Substitutions in a nanobody against elongation factor Tu

The surface that the nanobody covers on its target, elongation factor Tu from Pelagibius, is made of short strands and neighboring loops. It mixes exposed aromatic and aliphatic side chains with acidic ones.

Target sequence: MPQPTPDIEAEIRFLPTEEGGKNIPCRSGYFPNHDFGLPGSLNDARHSFPDVEEVRPGDTVRSEMTFLAPELQRGRLYEGFDFTVQEGNWIVGYGRVTKVLNPDLLQPVG

Starting nanobody: QVQLQESGGGLVQAGGSLRLSCAASGSISGIDLMGWYRQAPGKEREQVAGINKGGDTRYADSVKGRFTISRDNDTVYLQMNSLKPEDTAVYYCAARVFLGRRNLWPTMYWGQGTQVTVSS

The two are predicted to dock like this:
């Protein structure tokens, strides 16, 4: 089955467990929440980690992300956009957009 | 810049209780997580308990059911019940600051630590 085309590429810094991060590793298919700065709104997105089979707490990795509801980010994203990675409301990592692959999400260059 | 002041450590017999307190001051509006960590001699520092802005809590498996973290404004508490000699450690309060801005990565702030000693 073809995989969905990702919406963005990002660098993700997963916090070490000792800094309140995840207790266990994760793999491609990981589907947490994210805070992209919309008040009261978290966005689910599926991660693919093309460079590694396993991501451990404390790792920094490249991720290709596919939003559950990409329309929430329409026209808002750009290279360098910072966001959180969360399990519910518990922040486990931080991300920075490195590429906006879905052009509908790209903030117009002004 | 967050300053953390711990109190409540001491010597207690096994089965006893202690309550640790940690008051945060300074630039506290960005704190997204406060918690307690501990380090025993010859071991690595481990997370004991955490509480976020929303009041969600997480605990190490070794303390579940015995320790309770709570928060009142800018002060967090760790109620430690049914203490065991293996709980002997220096306990550190910690605060994590996240502002959500590109050039402001999360920072951990630490207290100086308070000794908890549990005698058999």

Both chains are numbered sequentially, so nanobody positions follow no antibody numbering scheme. All structures and binding effects here are computed rather than measured, and may be mistaken.

At the start, the nanobody's CDR1 and CDR2 loops meet target W90, CDR3 reaches from target L15 and E19 across to Y94 and D82, and a framework tyrosine touches target E18. Each design is made from the best one so far, called the baseline, and compared with it. Substitutions are always in the nanobody.

1. N103G, in CDR3, leaves predicted binding about the same. The asparagine only grazes target D82 and R96, while the glycine makes a backbone hydrogen bond to D82. The side chain appears dispensable, but the new bond brings no evident gain, and the starting design remains the baseline.

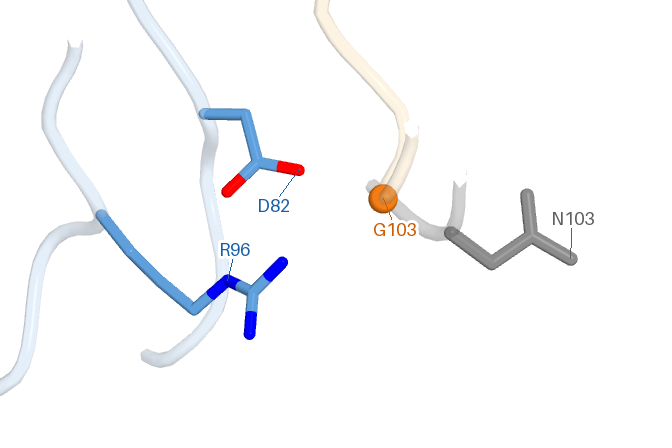
N103G beside target D82 and R96, with the old side chain in gray, the new one in orange and target residues in blue. Each close-up shows one of several predicted models, with close polar atoms joined by dashes; the text counts only contacts that most of the models share.

2. L33Y/R58E/R96K is predicted to bind far worse and is dropped. In the baseline, L33 of CDR1 and R58 of CDR2 rest against target W90, and R58 forms a salt bridge with target E87. Nanobody R96, in CDR3, touches target L15 and hydrogen-bonds to the backbone of E19 and I91. The variant cannot be placed reliably, so explanations are inferences: glutamate at 58 would face a like charge, tyrosine could crowd W90, and lysine cannot reproduce arginine's broad array of hydrogen-bond donors.

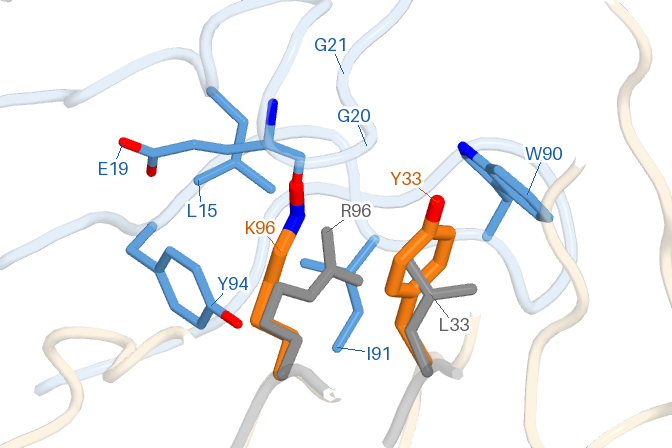
R96K and L33Y among target L15, E19, W90 and I91.

3. For D56K/R102K, the predicted effect is negative. D56, in CDR2, sits at the edge of target N89 and W90, and R102, in CDR3, bonds to target D82 through its backbone. Lysine could in principle keep that bond, which makes the charge reversal at 56 a plausible suspect. Without a dependable pose or separate variants the cause stays open, and neither substitution is kept.

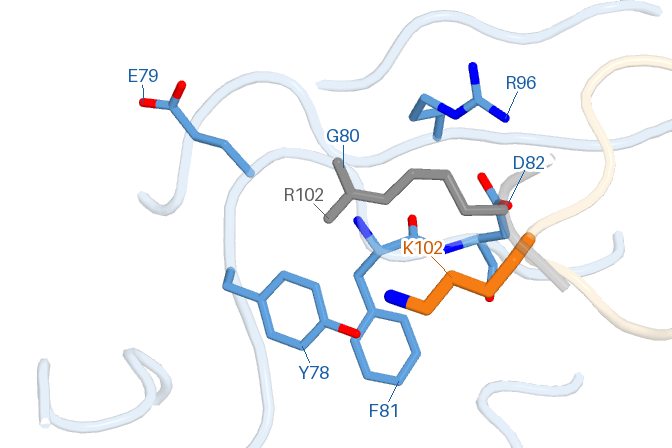
R102K near target E79, D82 and R96, with the variant laid onto the earlier design's pose.

4. I51V/N52S/R96F is strongly disfavored by the calculation. In CDR2, I51 merely brushes target W90, whereas N52 lies against it and hydrogen-bonds to the backbone of target N89. Serine may be too short for that bond, and phenylalanine has no side-chain donors to replace those of nanobody R96. No trustworthy complex emerges, and the baseline stands.

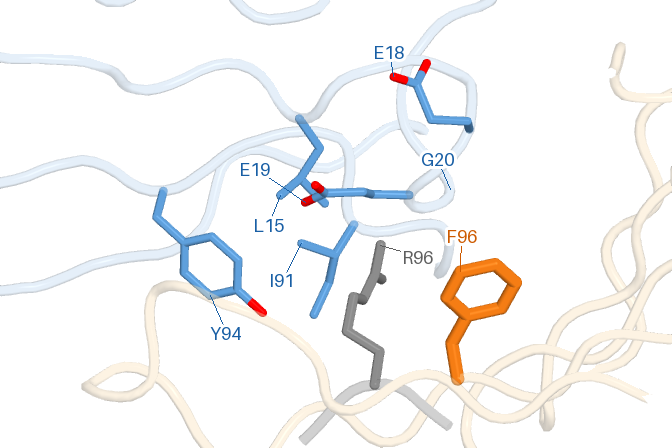
R96F near target L15, E19, I91 and Y94.

5. With I51L, the calculation shows no real preference. Leucine, like isoleucine, hardly reaches target W90. Farther away, nanobody R101 gains contact with target F83 and nanobody L104 with target D82, but these shifts bring no predicted benefit, and the substitution is left out.

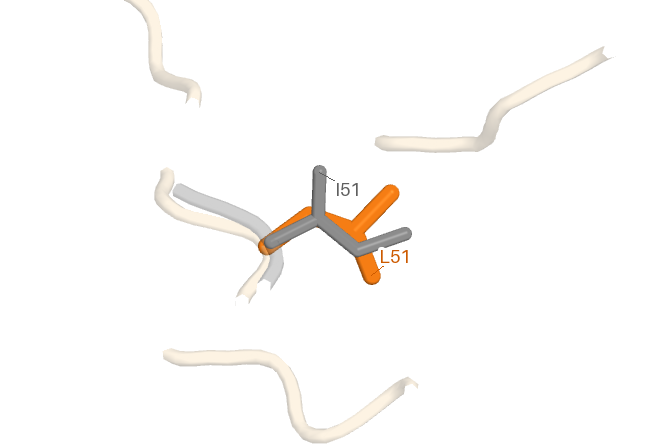
I51L, with no target residue close enough to be drawn.

6. N52H/R96I is much less likely to bind, by the model, and is discarded. Histidine puts a bulkier ring where N52 fits against target W90 and bonds to N89. Isoleucine might still suit target L15, but its side chain cannot hydrogen-bond to the backbone of E19 or I91. The pose is uncertain, and either change could be responsible.

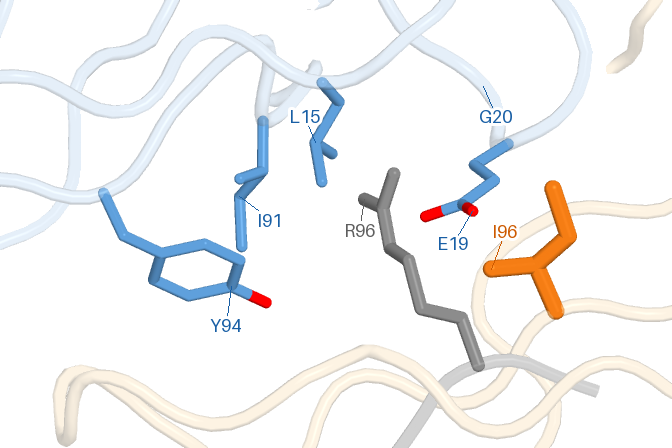
R96I near target L15, E19, G20 and I91.

7. I51V alone has a neutral predicted effect and is not adopted. Valine keeps the same marginal contact with target W90, so this position seems indifferent among the aliphatic residues tried. The result also points to N52S, R96F or both as the source of the loss in design 4.

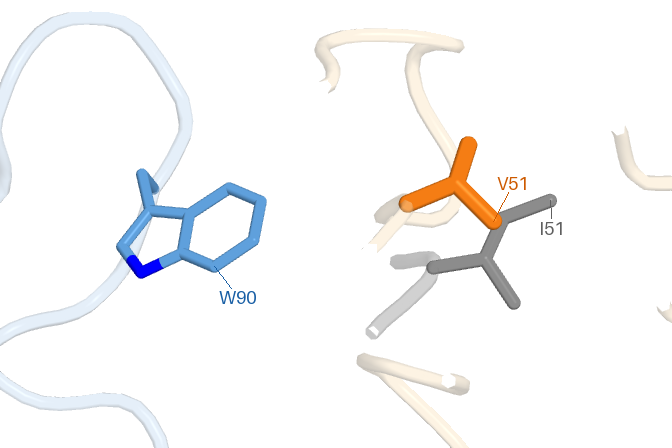
I51V beside target W90.

8. D56E/L104Y/P106V is predicted to bind better and becomes the baseline. Longer than aspartate by one methylene, E56 lies against target N89 and hydrogen-bonds to the backbone of N89 and W90. In CDR3, L104 has no consistent contact, but Y104 settles against target Y94 and R96 and hydrogen-bonds to that arginine. V106 touches Y94 as the proline does. Added reach at 56 and an aromatic ring with a polar tip at 104 are both plausible gains, though the three changes share the credit.

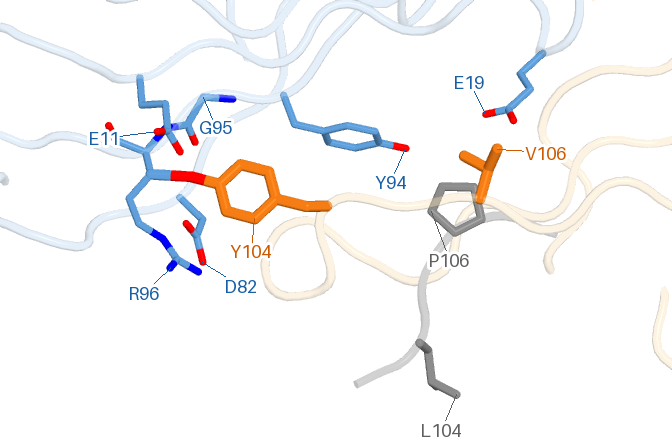
L104Y and P106V near target E19, D82, Y94 and R96, with the old binder laid onto the new pose.

9. The calculation favors R102G/W105S, and both substitutions are carried forward. In the baseline from design 8, R102 only skims target D82 and R96, and W105 only skims target Y94. Glycine and serine do the same, so the contacts do not explain the gain. Shedding large, little-used side chains may let CDR3 settle more easily.

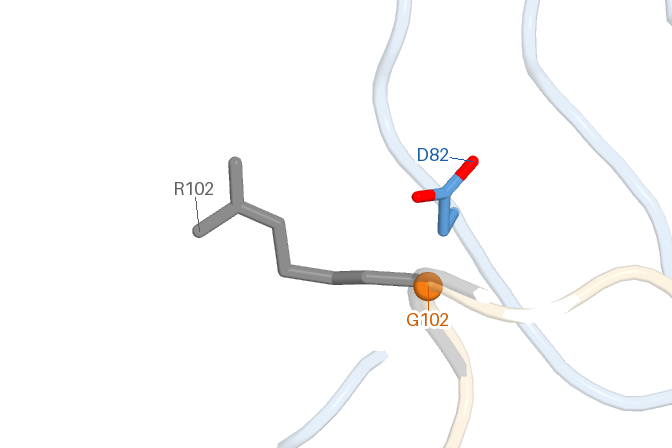
R102G beside target D82.

10. E56L/R101L is about as likely to bind as the baseline, by the model, and is not retained. L56 gives up the glutamate's backbone hydrogen bonds and leans on target W90. In CDR3, R101 lies loosely near target D35, F36, G37 and D82, while L101 rests on F83 and T84. New hydrogen bonds also join nanobody N52 to target N89, R58 to the target backbone at G21, and Y104 to the target backbone at E11. These gains may simply offset what is lost.

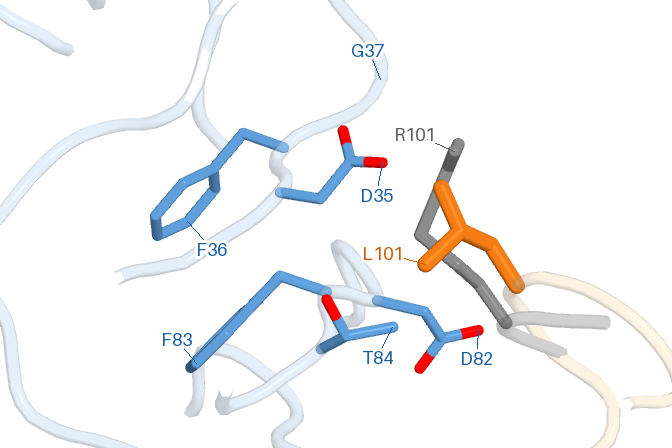
R101L among target D35, F36, D82, F83 and T84.

11. The predicted effect of D32F/G102P is strongly negative, so the baseline is unchanged. D32, in CDR1, makes only glancing contact with target I91, as G102 does with target D82 and R96. The variant has no reliable pose, and such faint contacts do not account for the loss. A large ring at 32 could crowd the interface, or proline could force CDR3 into an unsuitable shape.

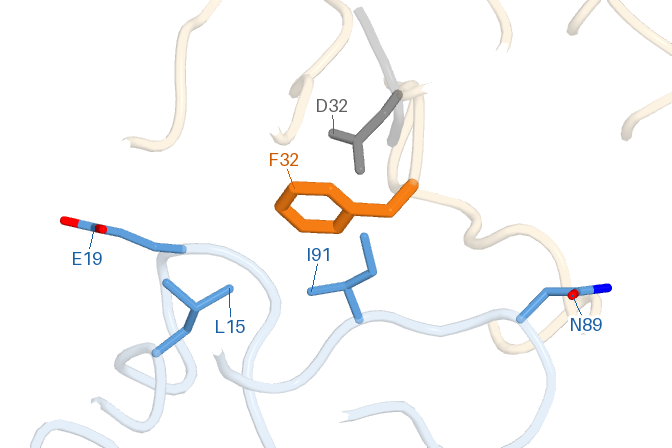
D32F near target L15, E19, N89 and I91.

12. E56D/F98I is predicted to bind about equally well and is set aside. Aspartate loses the hydrogen bonds to target N89 and W90. In CDR3, the smaller I98 keeps the phenylalanine's contacts with target I91 and Y94 but not T84. In the framework, Q47 gains contact with target N23, while Y37 loses its bond to the backbone of target E18. The bonds from E56 thus appear nonessential, and a hydrophobic side chain at 98 may suffice without being aromatic.

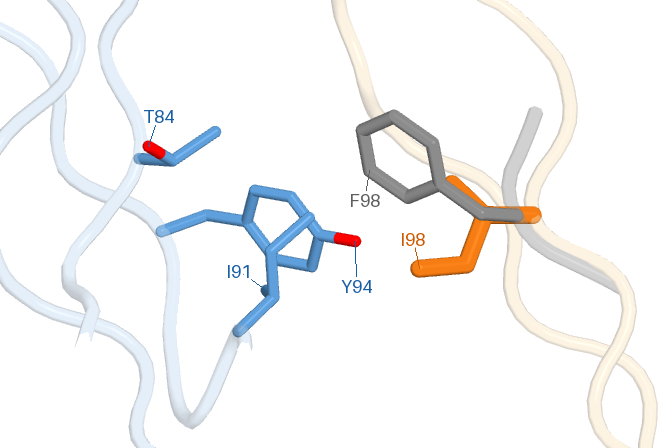
F98I against target T84, I91 and Y94.

13. E56D/Y104L/S105W, which restores three starting residues, is disfavored by the calculation and is not kept. D56 again loses the bonds to target N89 and W90. L104 touches target Y94, G95 and R96 just as the tyrosine does, and W105 makes only slight contact with target R13 and Y94. Since E56D is tolerated in design 12, the CDR3 changes are the likelier cause, although their contacts show no clear defect.

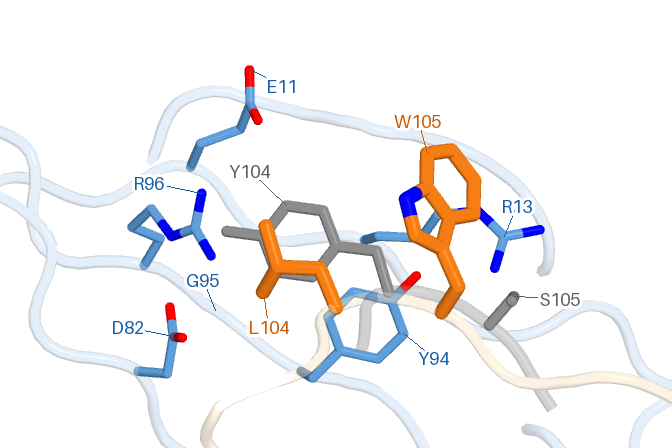
Y104L and S105W near target R13, D82, Y94 and R96.

14. R101D is predicted to bind worse and is rejected. The arginine hovers near a patch that includes target D35 and D82, whereas the aspartate has no lasting contact. Nanobody V106 also loses touch with target L15. Because leucine at 101 is tolerated in design 10, repulsion from the acidic patch is a better guess than a strict need for positive charge.

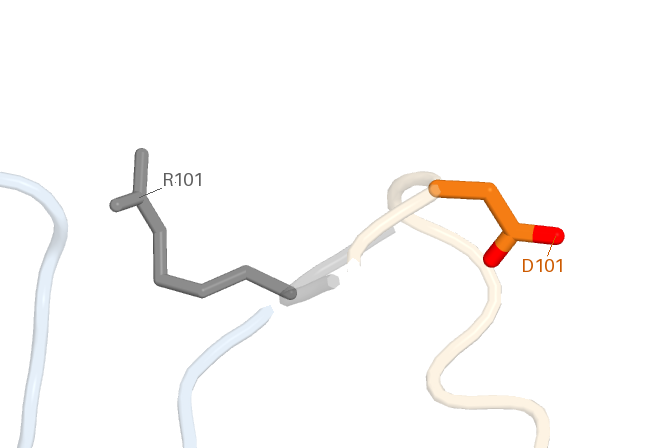
R101D, with the old binder laid onto the new pose and no target residue close enough to be drawn.

15. By the model, T57S/R96H/Y104S is far less likely to bind, and the baseline holds. T57, in CDR2, is peripheral to target W90. Nanobody R96 now hydrogen-bonds to the backbone of target E19, G20 and I91, a span that histidine is probably too short to bridge. Serine at 104 would also give up much of the surface that meets target Y94, G95 and R96. The pose is too uncertain to distinguish these effects.

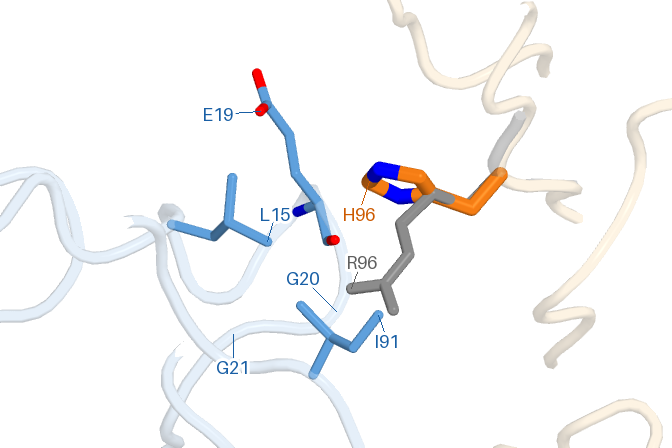
R96H near target E19, G20 and I91, with the variant laid onto the earlier design's pose.

16. T57H/R96S/G102T has a large negative predicted effect and is abandoned. T57 and G102 have little contact to lose, though bigger residues there could interfere, and serine at 96 is unlikely to reach the target backbone that arginine engages. Again the complex cannot be modeled with confidence. Every design replacing nanobody R96 fares much worse, which strongly implicates it, although it is never changed alone.

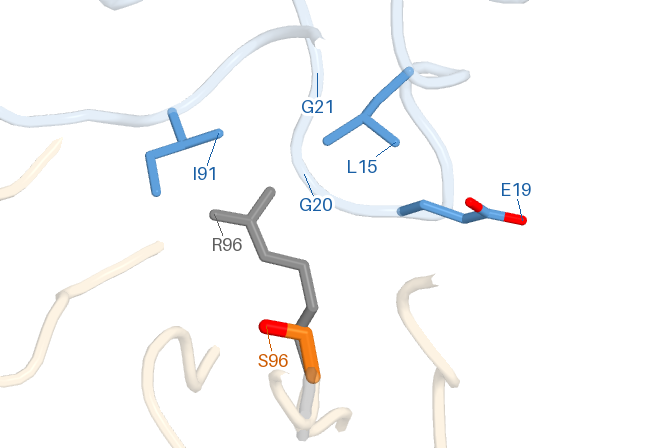
R96S near target E19, G20 and I91, with the variant laid onto the earlier design's pose.

17. L99R, in CDR3, is favored by the calculation and becomes the baseline. Neither leucine nor arginine makes a persistent contact with the target, although nanobody L33 gains one with target G20. The contacts offer no direct explanation. Arginine may suit an exposed position better than leucine, or add long-range attraction to the acidic surface.

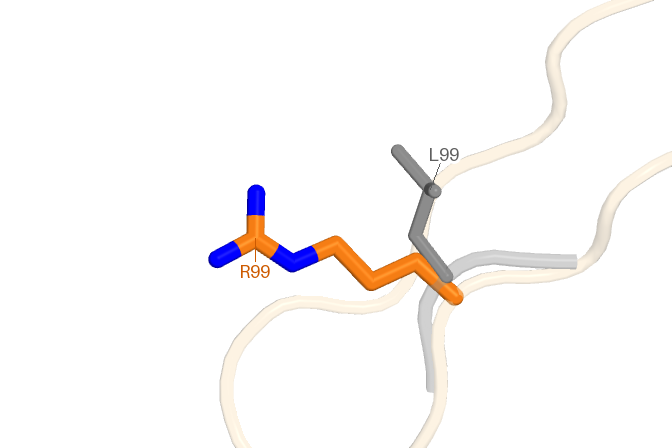
L99R, with no target residue near enough to be shown.

Design 17 is the best overall, carrying D56E/L99R/R102G/L104Y/W105S/P106V. It is predicted to bind far better than the starting nanobody, with moderate confidence in the modeled interface.

Final nanobody: QVQLQESGGGLVQAGGSLRLSCAASGSISGIDLMGWYRQAPGKEREQVAGINKGGETRYADSVKGRFTISRDNDTVYLQMNSLKPEDTAVYYCAARVFRGRGNYSVTMYWGQGTQVTVSS

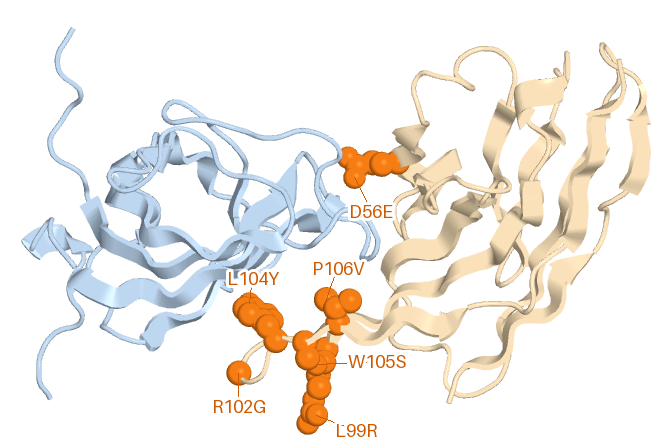
The whole final complex, with the target in pale blue, the nanobody in pale orange and side chains that differ from the start as orange spheres.

Against this target, the predictions favor keeping arginine at nanobody position 96, where it bonds to the backbone of target E19, G20 and I91. They also favor surrounding target W90 with nanobody L33, N52 and R58, the last paired with target E87. Glutamate at 56 reaches the adjacent target backbone, though other residues can serve. Nanobody Y37 and Q47 add hydrogen bonds to the target loop at T17, E18 and N23.

In CDR3, the favored pattern is a hydrophobic residue at 98 against target I91 and Y94, tyrosine at 104 over target D82, F83, T84 and Y94, and V106 and M108 beside target E19, with the valine also touching L15. Glycine at 102 with serine at 105, and arginine at 99, are favored despite little direct contact. The predictions argue against aspartate at 101 and, from combined substitutions only, against replacing nanobody R96, reversing the charge at 56 or 58, or pairing a bulky residue at 32 with proline at 102.